Student: The target is the CarD-like/TRCF RNAP-interacting domain-containing protein from Tissierellia.

Target sequence: MYEIGDKIVYTIHGAGTIIDIQEIEILGNKESYYILQLPINDITVSVPVSDSEGIRPVISKEEGKKVIEILESDTSEMSKNWGKRYRENLEHMKTGNIFEIADIVRNLSVLNEEKGLSASEKKMLDNAKRVMVSELIIAGSLTKEEAIEMIDDAISLE

Starting minibinder: MSLFDELEEAIAELGKALSEGGDEEEIERLVEEIARLIRELRKEGEDKEYVEDFVEFNMVAYGINDPEIKEYLKKVQ

Here is the predicted structure of the unmutated complex.
């Protein structure tokens, strides 16, 4: 159970701060929701309190350093079959494991430079980057611009 | 064009319609089109969990955060 003020990650959405807990009626059912404020554009997301498996604490500053190390490292193997590659990356996105997400960002960024990505893969890369940016902002007390620059610089290293 | 390609495009169109304050009838049409595509994918044997994950991911990626739409589409089989 999380409280107002807690900093959490909701999988695929990214990191934010719980600013409220509300009871919301959806399709005739009243349930409790965390109101999660994301660090960009004052966007809020309603997160069911019952969805405990989709929620985790924000990473530590030390773990943030490891994220950057992964972005700087050589790519890992991906399937050459587009459909299988997309499914595998989607599974990793769903886990919410930031180190797996960093691997996706590194791999897809390099692939995009070498031969370009499909529209679907570009959207996946964009979302994976957004998730990482949100978490680095909160974990490292960074500006959006600082987090983006850190990620982009790390990817550009040989 | 695959059914997953059609599904992603429908989700993208829904995201655009919602962000532009779109016609309520168009939004309802797009939600039902997404529902139809989900059902068609399931009829063709696609894994339930994967279809749900695909829809959830693409809704987020295209800026769809409406919890009512999310819950409605989760209940589609």
């Amino acid at each position: 159970m999380y409280e107002i003020g807690d900093k959490i990650v909701y999988t695929i959405h990214g990191a934010g701060t719980i600013i409220d807990i509300q009871e919301i009626e959806i399709l005739g059912n009243k349930e409790s929701y965390y109101i999660l404020q994301l660090p960009i554009n004052d966007i809020t997301v309603s997160v069911p309190v019952s969805d405990s498996e989709g929620i985790r604490p924000v990473i530590s500053k030390e773990e943030g350093k490891k994220v950057i190390e992964i972005l700087e490292s050589d790519t890992s193997e991906m399937s050459k079959n587009w459909g299988k590659r997309y499914r595998e990356n989607l599974e990793h996105m769903k886990t919410g494991n930031i180190f797996e997400i960093a691997d996706i960002v590194r791999n897809l960024s390099v692939l995009n430079e070498e031969k370009g990505l499909s529209a679907s893969e570009k959207k996946m890369l964009d979302n994976a980057k957004r998730v990482m940016v949100s978490e680095l902002i909160i974990a490292g007390s960074l500006t959006k611009e600082e987090a983006i620059e850190m990620i982009d610089d790390a990817i550009s290293l040989e | 064009m695959s059914l997953f390609d059609e599904l992603e495009e429908a989700i993208a169109e829904l995201g655009k319609a919602l962000s532009e304050g779109g016609d309520e009838e168009e939004i309802e049409r797009l939600v039902e089109e997404i529902a139809r595509l989900i059902r068609e994918l399931r009829k063709e044997g696609e894994d339930k969990e994967y279809v749900e994950d695909f829809v959830e991911f693409n809704m987020v990626a295209y800026g769809i955060n409406d919890p009512e739409i999310k819950e409605y589409l989760k209940k589609v089989q």

All structures and effects here are computed predictions, with no binding measurements behind them.

What does Y50W+E56W do to the binder?

Tutor: It is predicted to weaken binding greatly. In helix 3, Tyr50 lies against target Arg87 and Leu90, whereas Trp50 exchanges Leu90 for Tyr86. Trp56 keeps the glutamate's contact with target Ile12 and adds Lys94. Target Arg87 also switches its salt bridge from binder Glu46 to Asp47. This mutant cannot tell us which mutation is responsible, and neither is kept.

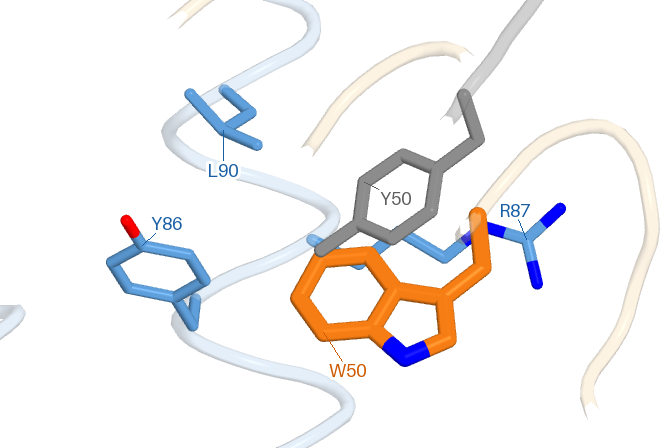
Y50W, with the old side chain in gray, the new one in orange, and target Tyr86, Arg87 and Leu90 in blue. The close-ups each come from a single predicted structure, whose polar contacts are dashed; the text follows the consensus of the predictions, so the two can differ.

Student: What about Y62S, in the same helix?

Tutor: Predicted binding is about the same. Tyr62 rests on target Lys123, while serine has no lasting contact, which suggests that the ring is dispensable. The starting design remains the parent.

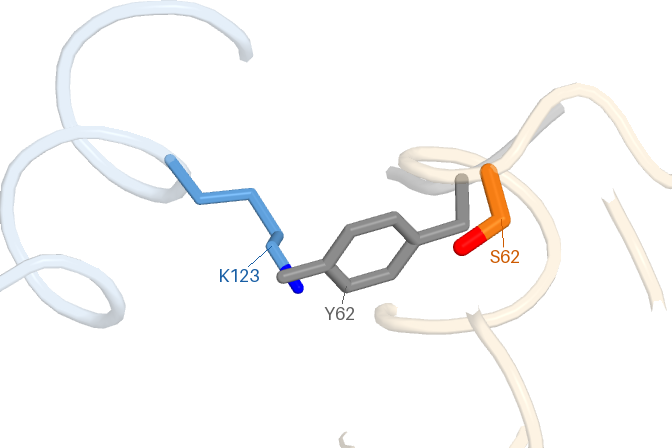
Y62S beside target Lys123.

Student: And E68L, in helix 4?

Tutor: It is predicted to make little difference to binding. Glu68 touches target Ile26 and Leu27, but leucine, although well matched to their hydrophobic character, reaches only Leu27. It is not kept.

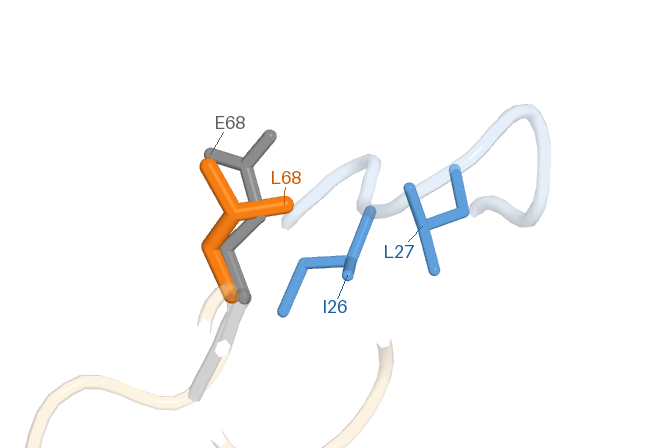
E68L with target Ile26 and Leu27.

Student: How does E8F fare?

Tutor: This mutation is predicted to strengthen binding. Glu8, in helix 1, contacts target Ser120 and hydrogen-bonds to it. Phenylalanine gives up that bond but spreads across target Ala119, Ser120 and Lys123. Burying the alanine's methyl group and the lysine's carbon chain probably outweighs the loss. E8F becomes the parent.

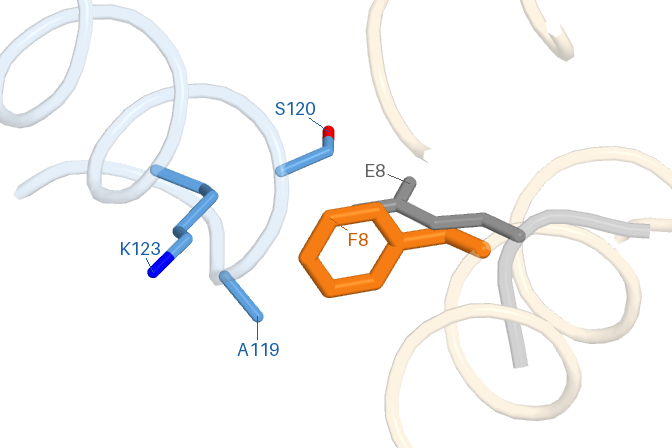
E8F with target Ala119, Ser120 and Lys123.

Student: What happens on adding A61S+E71Y?

Tutor: Binding is expected to hold steady. In helix 3, Ser61 touches target Lys123 and Asn127 just as alanine does. In helix 4, Tyr71 retains the glutamate's contact with target Leu27, adding Ile26 and a hydrogen bond to Asn29. The extra contacts bring no evident net benefit, so the parent stays.

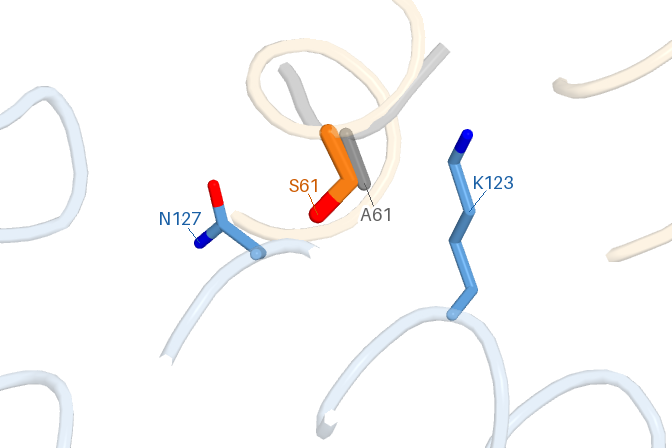
A61S with target Lys123 and Asn127.

Student: And V60L?

Tutor: That is predicted to weaken binding. Either side chain at this helix 3 position meets target Ile12 and His13, but with leucine, binder Phe57 and Ala61 lose touch with target Asn127. The longer side chain may prop the helix away from the surface. Valine stays.

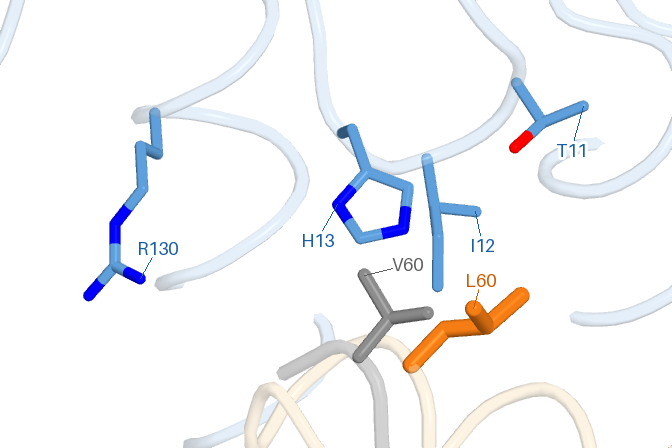
V60L among target Thr11, Ile12, His13 and Arg130.

Student: What does D53E+E71I do?

Tutor: It leaves predicted binding essentially unchanged. Glu53, in helix 3, preserves the aspartate's salt bridge to target Lys94 but loses its contact with Leu90. Position 71 trades target Leu27 for Ile26. Conserving the charge and swapping hydrophobic neighbors plausibly changes little, and the pair is set aside.

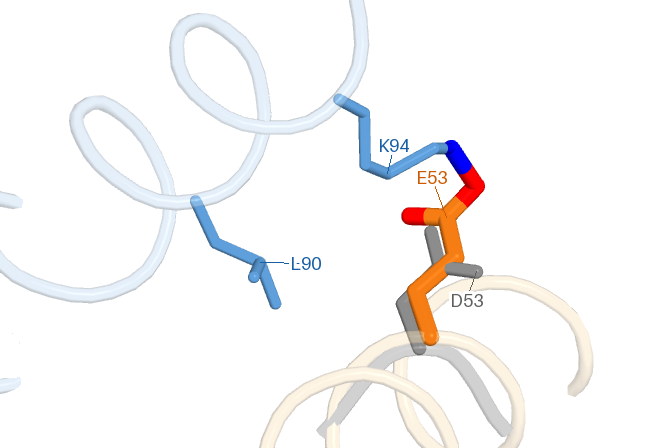
D53E with target Leu90 and Lys94.

Student: How about N65Q?

Tutor: No real change in binding is predicted. Asn65 sits in a loop without a regular partner, and the longer glutamine only grazes target Thr44. The parent keeps asparagine.

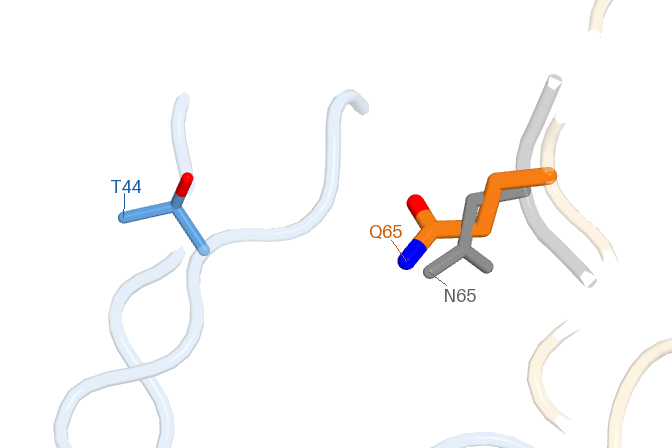
N65Q near target Thr44.

Student: What if the parent takes Y50W alone?

Tutor: Modelled binding stays level, and the mutation is not adopted. Tryptophan keeps the tyrosine's contacts with target Arg87 and Leu90 and adds Tyr86. That points to E56W, or the two tryptophans together, as the earlier problem, although this parent also differs by carrying Phe8.

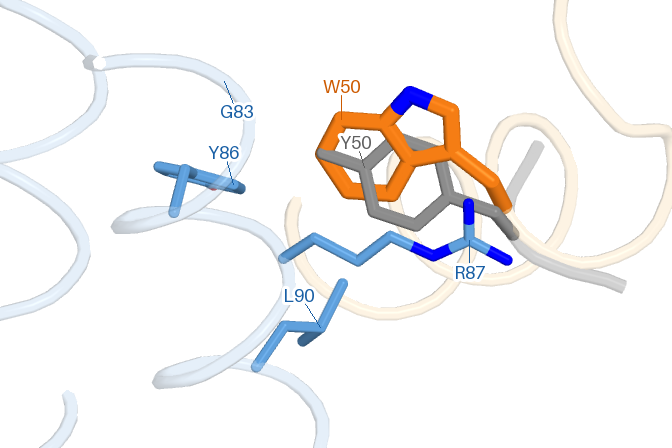
Y50W with target Gly83, Tyr86, Arg87 and Leu90.

Student: And E24K+F57L?

Tutor: Together they are predicted to weaken binding sharply. Phe57, in helix 3, nestles among target Ile12, Leu90, Met93, Met124 and Asn127. Leucine retains only Leu90, and the binder shifts on the target. Position 24, in helix 2, has no stable target contact as glutamate or lysine. Losing the ring from that largely hydrophobic pocket is thus the likelier cause, though it is not tested alone. Both mutations are dropped.

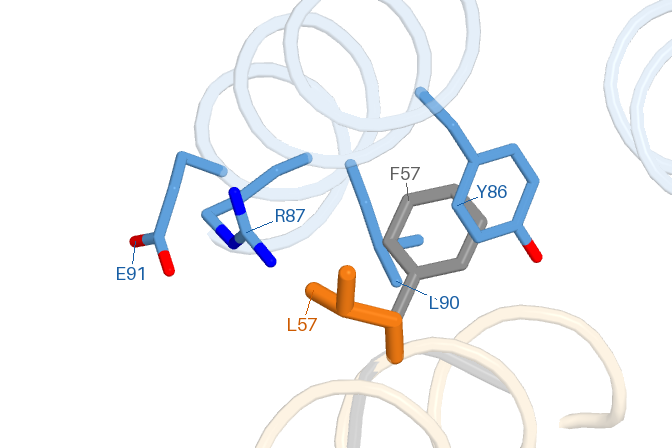
F57L, with the old binder overlaid on the new pose, near target Tyr86, Arg87, Leu90 and Glu91.

Student: What comes of E56N?

Tutor: The mutant is predicted to bind about as well as the parent, which stays. Glu56 leans on target Ile12, whereas asparagine hardly reaches it. That contact seems to matter little, even if a bulky tryptophan here may be disruptive.

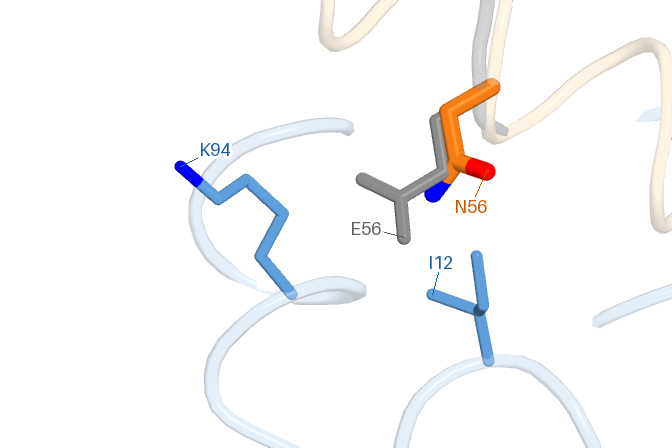
E56N with target Ile12 and Lys94.

Student: What about N58H+Y62W, both in helix 3?

Tutor: This pair is predicted to weaken binding. His58 hydrogen-bonds to target Tyr86, as asparagine does, and additionally touches Ser120 and Lys123. Trp62, like tyrosine, lies on target Lys123. These contacts do not explain the decline. Two enlarged side chains might crowd the same lysine, and neither is carried forward.

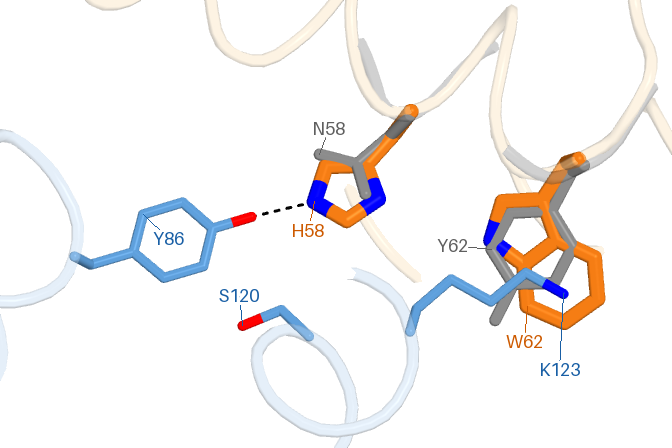
N58H+Y62W with target Tyr86, Ser120 and Lys123.

Student: And F54Y+E68Y?

Tutor: The predicted effect on binding is negligible. In helix 3, either ring at position 54 sits against target Tyr86. Glu68 only brushes target Leu27, while Tyr68 contacts target Ile26 and hydrogen-bonds to the backbone of Glu25. A new hydrogen bond may merely replace one to water. The parent is unchanged.

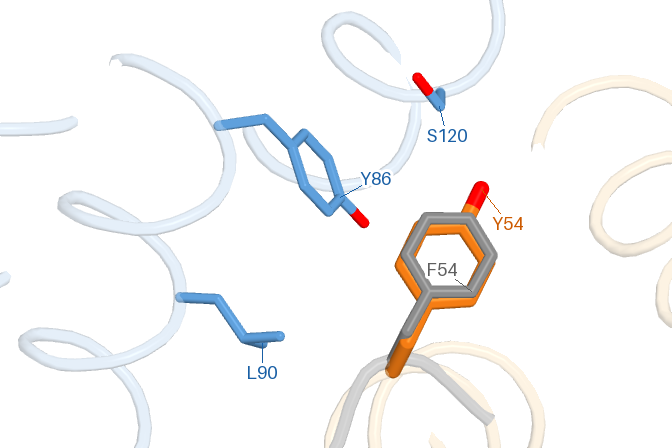
F54Y with target Tyr86, Leu90 and Ser120.

Student: How does E46K turn out?

Tutor: It is predicted to weaken binding severely. Glu46, in a loop, forms a salt bridge with target Arg87, and lysine would replace that attraction with repulsion. This is an inference, since the mutant cannot be placed reliably on the target. Glutamate stays.

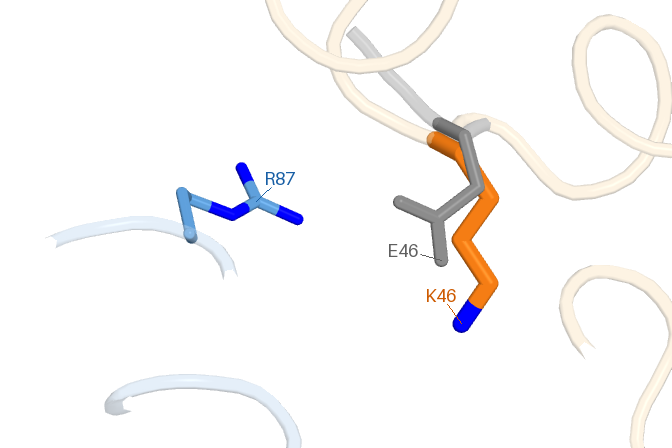
E46K, overlaid on the parent's pose, beside target Arg87.

Student: What does Y50L do?

Tutor: Much weaker binding is predicted. Leucine keeps the tyrosine's contact with target Arg87 but loses Leu90, and new contacts from binder Phe4 and Phe54 to target Trp82 do not compensate. Since tryptophan alone is tolerated, the position seems to need a broad aromatic face spanning target Arg87 and Leu90. Tyrosine is retained.

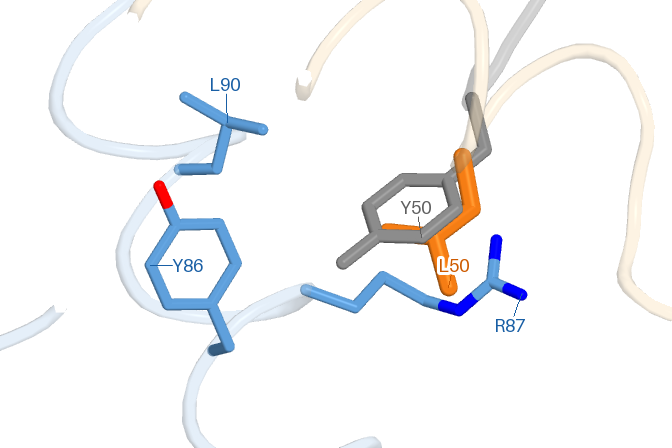
Y50L with target Tyr86, Arg87 and Leu90.

Student: And A61T?

Tutor: Threonine is predicted to weaken binding. It still touches target Lys123, and it hydrogen-bonds to target Asn127, which alanine simply rests against. Serine is tolerated in A61S+E71Y, so the extra methyl branch is a likelier difficulty than the hydroxyl. The parent keeps alanine.

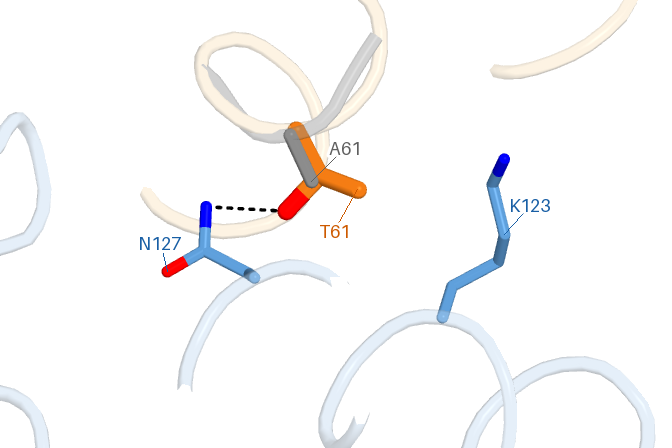
A61T with target Lys123 and Asn127.

Student: What about Y62F+P67L?

Tutor: The pair is predicted to strengthen binding, and it is kept. Phe62 maintains the tyrosine's contact with target Lys123. In helix 4, Pro67 touches only target Ile26, whereas leucine extends over Ile24, Ile26, Tyr33 and Ser46 on the target's strands. Binder Glu71 also gains contact with Ile26. Covering this mostly hydrophobic patch probably explains the gain, although neither mutation is tested separately.

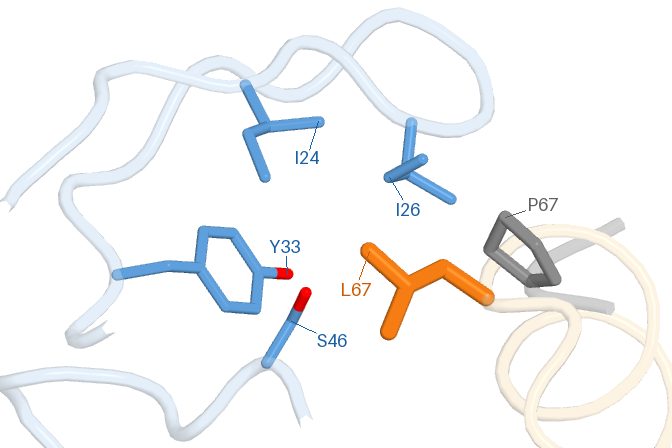
P67L with target Ile24, Ile26, Tyr33 and Ser46.

Student: Which design comes out best overall?

Tutor: E8F+Y62F+P67L, which has a confidently modelled interface and is predicted to bind more strongly than the starting design.

Final sequence: MSLFDELFEAIAELGKALSEGGDEEEIERLVEEIARLIRELRKEGEDKEYVEDFVEFNMVAFGINDLEIKEYLKKVQ

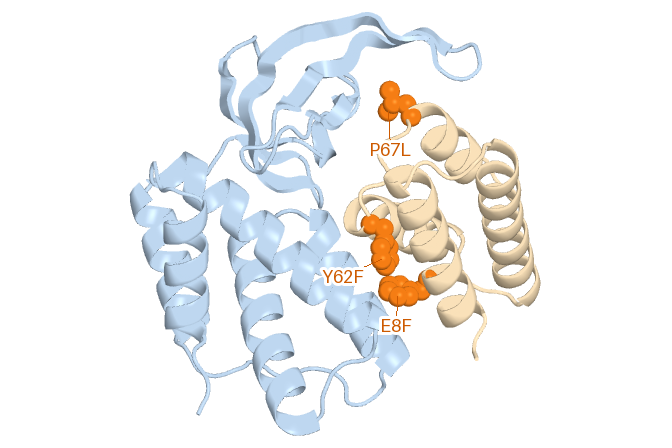
The final complex, with the target in pale blue, the binder in pale orange and the E8F+Y62F+P67L side chains as orange spheres.

Student: So what does this target want from a binder?

Tutor: The predictions favor an aromatic core on binder helix 3, with Phe57 in the pocket around target Leu90, Met93 and Met124, and a large ring at position 50 across target Arg87 and Leu90. Nearby, they favor compact Val60 and Ala61 on the binder, and an acidic residue at position 46 facing target Arg87. The gains appear to come from hydrophobic coverage beyond that core: binder Phe8 over target Ala119, Ser120 and Lys123, and probably Leu67 on the target's strands.

They argue against a positive charge at binder position 46, losing the ring at 50 or probably 57, and extra bulk at 60 or 61. Enlarging 50 and 56 together, or 58 and 62 together, is also disfavored. Positions 53, 65, 68 and 71 tolerate the mutations tried, but with no predicted gain in binding.